# Reshaping a minibinder against a PTS sugar transporter subunit IIA

The target was PTS sugar transporter subunit IIA from Eubacteriales, possibly a single domain of it: MEERKSKLFVCTHGRFGEELIRTAEMIVGEIKDVTPFSLLPGTSPEELKEAVRNELEKSSGESFLCLVDLLGGTPFNVMAEFRKEFDITIVTGLNLPMFLEAYGEFSGRPVRETAECAREALKDSGRVIKSIKAEEEDNGC

The starting design was a helical minibinder of 76 residues: MELTAADFSNDAIQAYAQIVRYAARRVRRRSRRGGLTEEELYRRALRELSRRYRKLPRLVGLARAGAEELIRRLAQ

Here is the predicted structure of the unmutated complex.
Amino acid sequence: MEERKSKLFVCTHGRFGEELIRTAEMIVGEIKDVTPFSLLPGTSPEELKEAVRNELEKSSGESFLCLVDLLGGTPFNVMAEFRKEFDITIVTGLNLPMFLEAYGEFSGRPVRETAECAREALKDSGRVIKSIKAEEEDNGC
Amino acid sequence: MELTAADFSNDAIQAYAQIVRYAARRVRRRSRRGGLTEEELYRRALRELSRRYRKLPRLVGLARAGAEELIRRLAQ
């Protein structure tokens, strides 16, 4: 039993997750086996919860890696509720580098290890690049 | 069959150069031995990613292109 059975979910306010997946396709080509859930304006948390449950119940014995936009938001809380029933690991702060890391790794590693790789990519992806003009003024003194 | 750097945009190659760099960092942390060069780390990272990406040939190609980009930078 060497092959891991894992699923990758993306759960966000609005269609952010759907659009992020489409954006990632510009880089890696067609993406399969990633399920987005979108909390749309006017959609209740209960409607989101039902959609997530329907997808979780299609699987038996699988591990789920869930990428969410905001810690403590409705998408996060909905996913977190299911942790008592399903093997779910959640990573917050979704961005494109985090998604690309998770996508390449989730089927070939335990989801908890994939989650840490995704979090590392998220942490390292933010940089501040100073303007060349401001640096030239400082050095010209 | 085999994908090369010419099959990918520069943006895709740079994205996967960064992913190779992350993997190389993990290789370094697991290595008790000092003395691995940056090039050796990138080549080991590529082998690991290729194994993990084996069902995603396009990602194998991207990881290879990314690793080659990093190694090319070392020669400059």

## The site

The target offered a nonpolar patch (Ile27, Val28, Leu100, Tyr103) beside an acidic stretch (Glu101, Glu105, Glu120, Asp124) bordered by Arg109. The binder's first helix spanned both regions, with its second and third helices alongside.

All structures were computed, and every verdict on binding came from a prediction, not a measurement. Each mutant was compared with the parent, the best design up to that point. Mutations always refer to the binder.

## Helix 3 and the end of helix 2

R58M ranked worse than the starting design. Arg58, in helix 3, had only grazed the target's Val28 and Gly29, yet with methionine there the binder could not be placed reliably. Such faint contacts did not explain the loss.

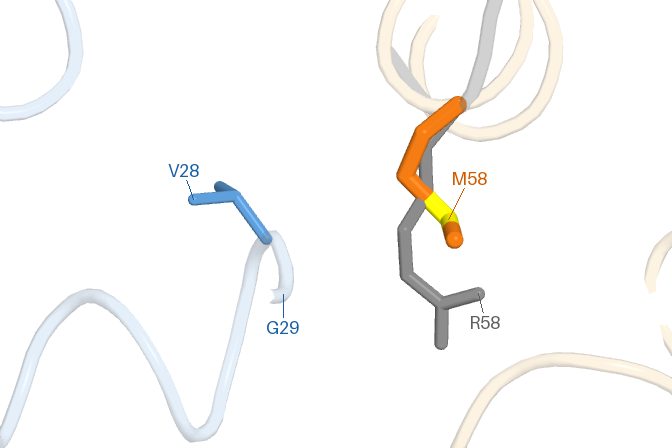
R58M overlaid on the parent's pose near Val28 and Gly29, with the old side chain gray, the new one orange and target residues blue. Throughout, dashed lines are the polar contacts of just the one model drawn; the text goes by what most predictions agree on, which may be fewer bonds.

Combining R52N with R58E also gave a poorer predicted binder. Arg52, in helix 2, had formed a salt bridge with the target's Glu105 while lying against the like-charged Arg109. The mutant's pose was uncertain, and neither mutation could be blamed individually.

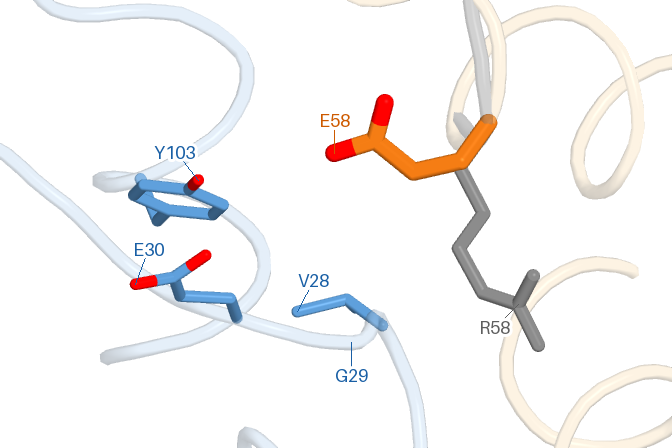
R58E overlaid on the parent's pose near the target's Val28, Gly29, Glu30 and Tyr103.

Y22F with R52H ranked worse, again without a dependable pose. Phenylalanine removed the hydroxyl from Tyr22, which had rested on the target's Ala121 and Asp124, while mostly neutral histidine was a doubtful partner for Glu105. Either could have mattered.

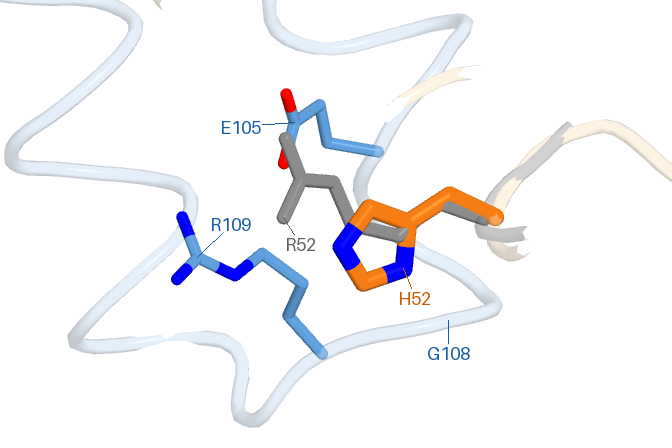
R52H overlaid on the parent's pose beside the target's Glu105, Gly108 and Arg109.

On its own, R52Q ranked worse. No trustworthy complex emerged, but giving up the salt bridge to the target's Glu105 may have cost more than glutamine saved in repulsion from Arg109.

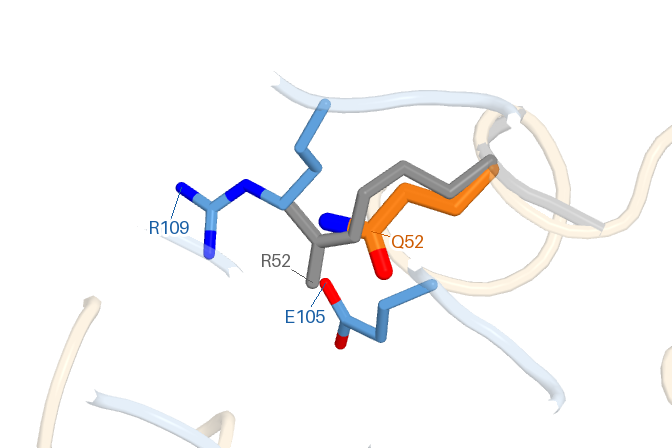
R52Q overlaid on the parent's pose beside the target's Glu105 and Arg109.

## Along helix 1

I19V with R29M was a poorer predicted binder, and its placement was unresolved. The pair shortened the side chain covering the target's Leu100 and removed the charge that had paired with Glu120, so either nonpolar or ionic contact might have suffered.

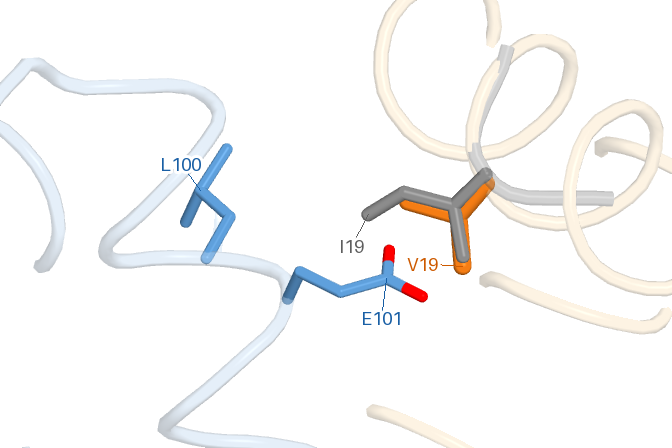
I19V near the target's Leu100 and Glu101.

Y22R with G66A ranked far better and became the parent. Where tyrosine had simply leaned on the target's Ala121 and Asp124, arginine kept those contacts, reached Glu120, and formed salt bridges with Glu101 and Asp124. The binder's Leu62 lost its packing against Val28. Position 66 stayed clear of the target, though alanine generally stabilizes a helix relative to glycine. A long cation among carboxylates was the more visible explanation, but the mutations were never separated.

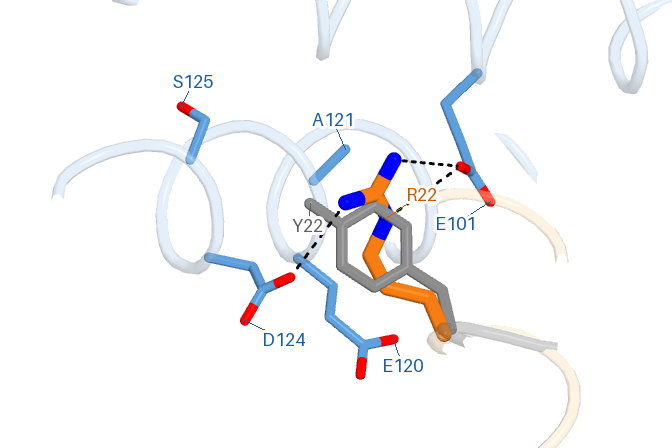
Y22R among the target's Glu101, Glu120, Ala121 and Asp124.

A15Y produced a far poorer predicted binder. Ala15 had just brushed the target's Ile27 and Leu100. Tyrosine settled against Leu100 and the binder's Leu62 regained Val28, but Ile19 lost Leu100, and Arg22 no longer packed against Ala121 and Asp124. The bulky ring seemed to have bought its contact at its neighbours' expense.

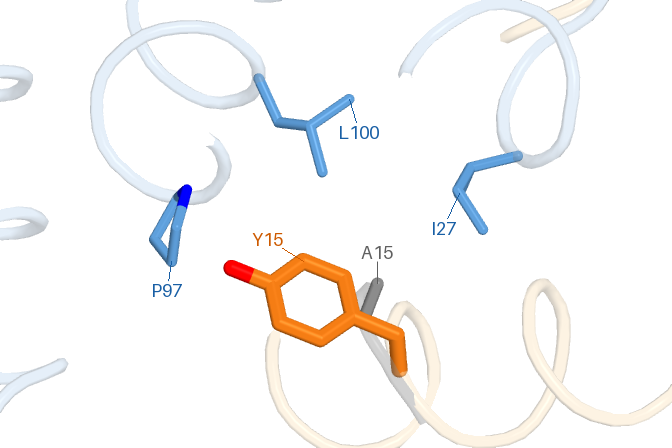
A15Y near the target's Ile27, Pro97 and Leu100.

R22M with L56V ranked far worse and could not be positioned with confidence. Methionine lacked the charge for Arg22's salt bridges, and valine shortened a loop residue that had lain against the target's Tyr103. The result fitted a need for charge at position 22 without proving it.

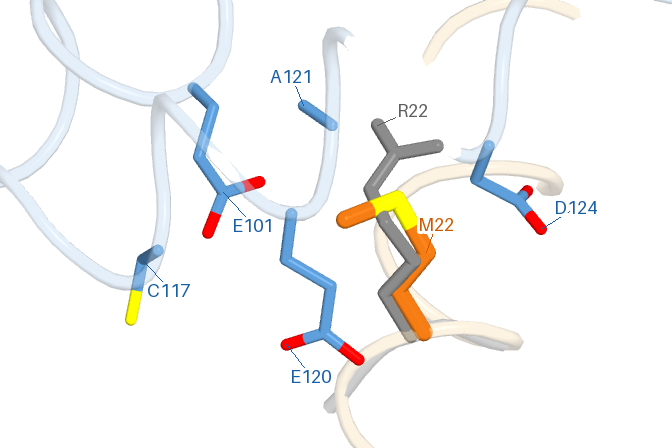
R22M near the target's Glu101, Cys117, Glu120, Ala121 and Asp124.

## Around the target's Glu105 and Glu120

Together, R52Q and K55R ranked far worse. In the loop, Arg55 turned a marginal contact with the target's Glu3 into a salt bridge, and the binder's Arg26 gained another with Glu105. Gln52, however, touched Arg109 and let go of Glu105, which may have outweighed those gains.

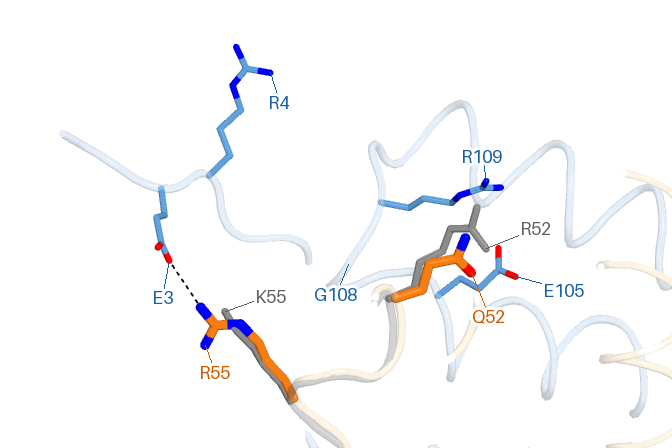
R52Q and K55R with the target's Glu3, Glu105 and Arg109.

R52N, this time alone, was a better predicted binder and was carried forward. Asparagine stayed against the target's Glu105 and Arg109, replaced the salt bridge with a hydrogen bond to Glu105, and ended that position's repulsion with Arg109. The binder's Arg26 again paired with Glu105. Since glutamine had also removed the charge, the advantage probably lay in the shorter amide's fit to Glu105. The earlier loss with asparagine had involved both R58E and a different parent.

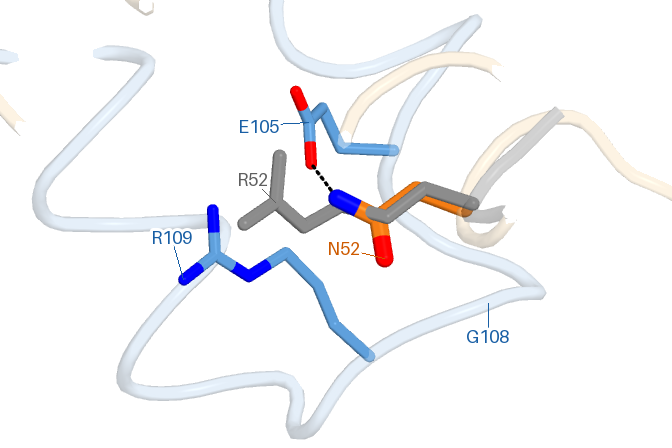
R52N beside the target's Glu105, Gly108 and Arg109.

R26K ranked far worse despite preserving the charge. Arg26, in helix 1, had bridged the target's Glu101, Glu105 and Glu120 and rested on Cys117, although close to Arg109. Lysine left the pose uncertain, suggesting that arginine's broad guanidinium group was needed to engage several carboxylates at once.

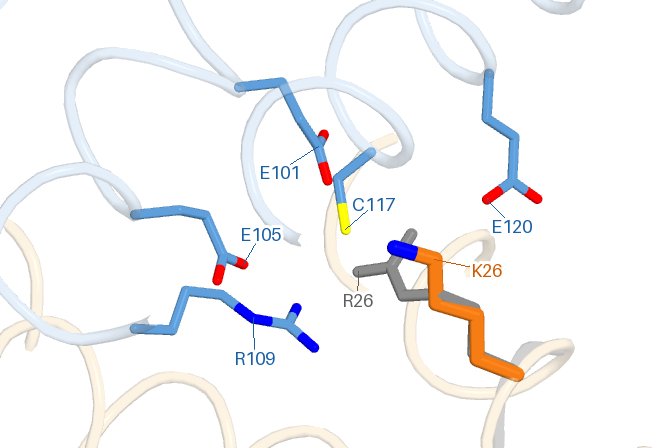
R26K overlaid on the parent's pose among the target's Glu101, Glu105, Arg109, Cys117 and Glu120.

R25I with R26I was likewise a far poorer predicted binder, with no reliable placement. Isoleucines could replace neither Arg26's network nor Arg25's salt bridges to the target's Glu120 and Asp124, and presumably suited this acidic surface badly.

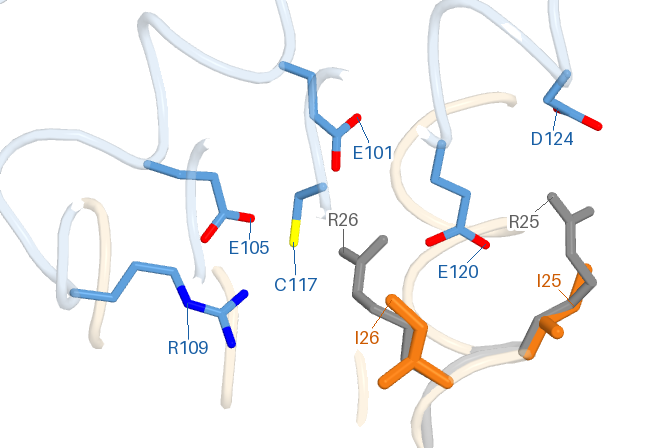
R25I and R26I overlaid on the parent's pose near the target's Glu101, Glu105, Glu120 and Asp124.

## The nonpolar patch and its margins

Y53W with L62A ranked far worse, leaving the binding mode unclear. Tyr53, in helix 2, had lain over the target's Gly104, while Leu62 only skimmed Ile27 and Val28. Tryptophan may have been too large, or alanine may have loosened the binder's own packing.

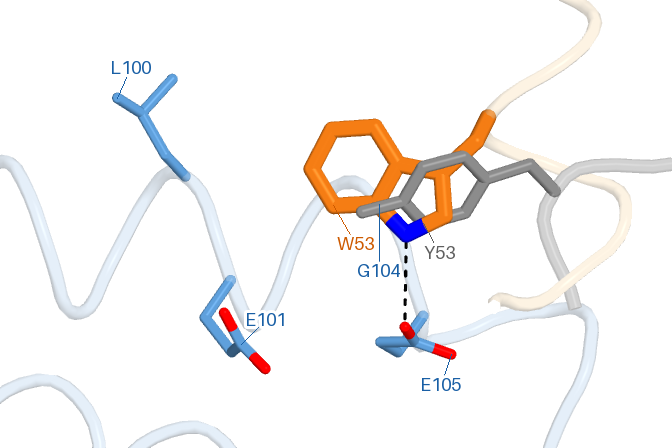
Y53W near the target's Leu100, Glu101, Gly104 and Glu105.

The mutant carrying R25S and L59F ranked worse. Phe59, in helix 3, met the target's Val28 and Tyr103 as leucine had, and the binder's Arg58 gained contact with Gly29 and hydrogen bonds to the backbone of Val28 and Glu30. Ser25 lost touch with the target, making the missing salt bridges to Glu120 and Asp124 a plausible cause.

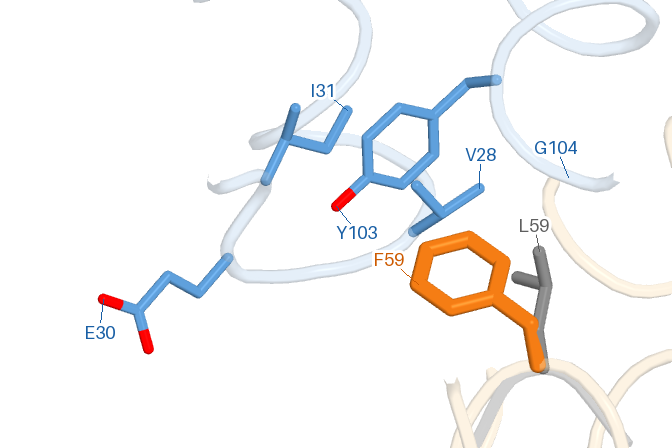
L59F near the target's Val28, Glu30, Ile31 and Tyr103.

A12M with R29A yielded a poorer predicted binder. Met12 sat against the target's Ile27 as alanine had, finding no new partner, while Ala29 gave up the salt bridge to Glu120. That bridge may have mattered, though neither mutant lacking Arg29 isolated it.

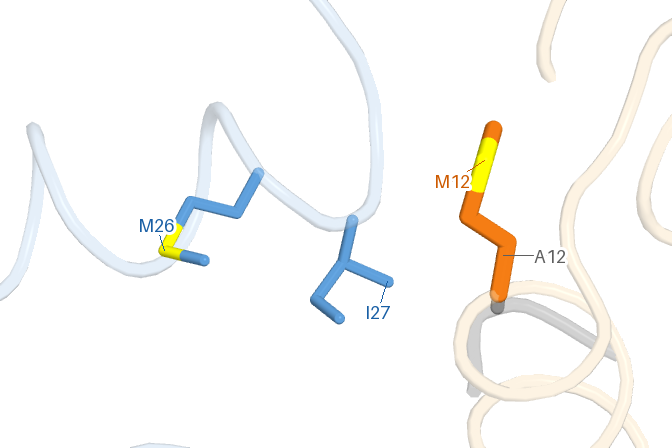
A12M beside the target's Met26 and Ile27.

R51E with L56K ranked better and became the parent. Lys56 kept leucine's contact with the target's Tyr103 and added a salt bridge to Asp33, while the binder's Arg58 gained a hydrogen bond to the Val28 backbone. Lysine's hydrocarbon stem and charged tip appeared to suit this boundary between nonpolar and acidic surface. Position 51 had no lasting target contact before or after, but an indirect contribution remained possible.

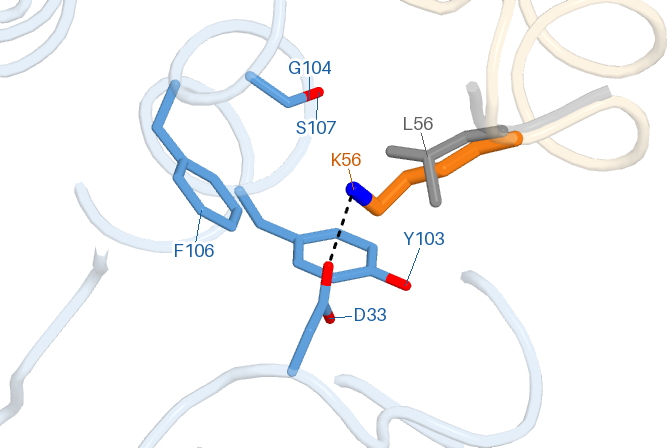
L56K near the target's Asp33, Tyr103 and Ser107.

D11E ranked about level with the parent and was not kept. Asp11, in helix 1, had hardly reached the target's Ile27, and glutamate made no consistent contact, as expected of a peripheral position.

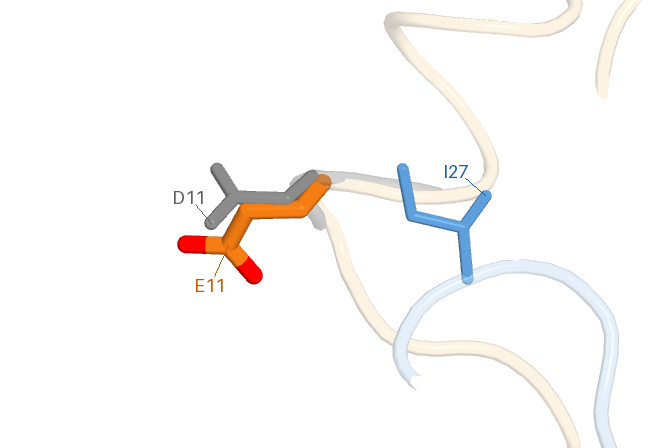
D11E near the target's Ile27.

I19R was a far poorer predicted binder. Ile19 had nestled against the target's Leu100 and Glu101. Arginine still touched Glu101, hydrogen-bonded to the backbone of both, and formed salt bridges with Glu101 and Glu105, while the binder's Lys56 gained a hydrogen bond to Ser107. But the packing against Leu100 disappeared, and the new polar contacts apparently could not repay that loss and the cost of burying a charge.

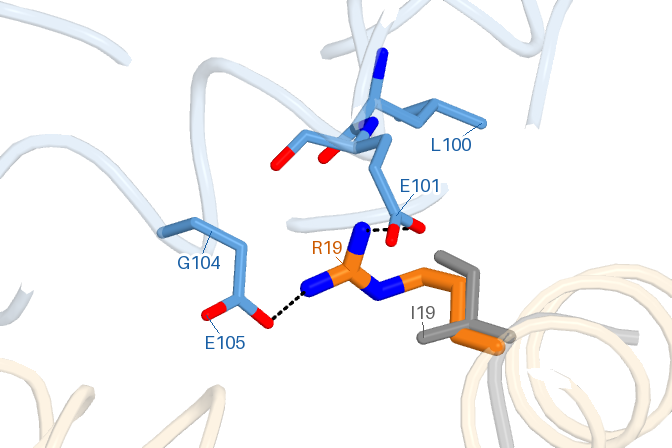
I19R near the target's Leu100, Glu101, Gly104 and Glu105.

## The complex and what the target wants

The best design carried Y22R, R51E, R52N, L56K and G66A. It ranked far better than the start, with a confidently predicted interface.

Its sequence was: MELTAADFSNDAIQAYAQIVRRAARRVRRRSRRGGLTEEELYRRALRELSENYRKKPRLVGLARAAAEELIRRLAQ

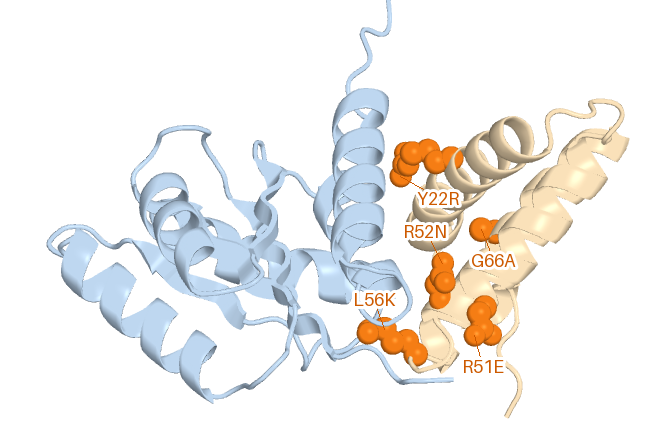
The final complex, with the target pale blue, the binder pale orange and side chains differing from the start as orange spheres.

The predictions favored arginines at binder positions 22, 25, 26 and 29, facing the target's Glu101, Glu105, Glu120 and Asp124. The evidence was most direct at position 26, where even lysine fell short. They also favored asparagine at position 52, beside the target's Glu105 and Arg109, and lysine at 56, spanning Tyr103 and Asp33, although that lysine was tested only with R51E.

Across the nonpolar patch, the preferred design kept the binder's Ala12 and Tyr16 against the target's Ile27, Ile19 against Leu100, Tyr53 over Gly104, and Leu59 against Val28 and Tyr103, with Arg58 reaching the Val28 backbone. The changes to avoid, by these predictions, were bulk at position 15, charge at 19, glutamine at 52, methionine at 58, and stripping arginines from the face that met the acidic stretch.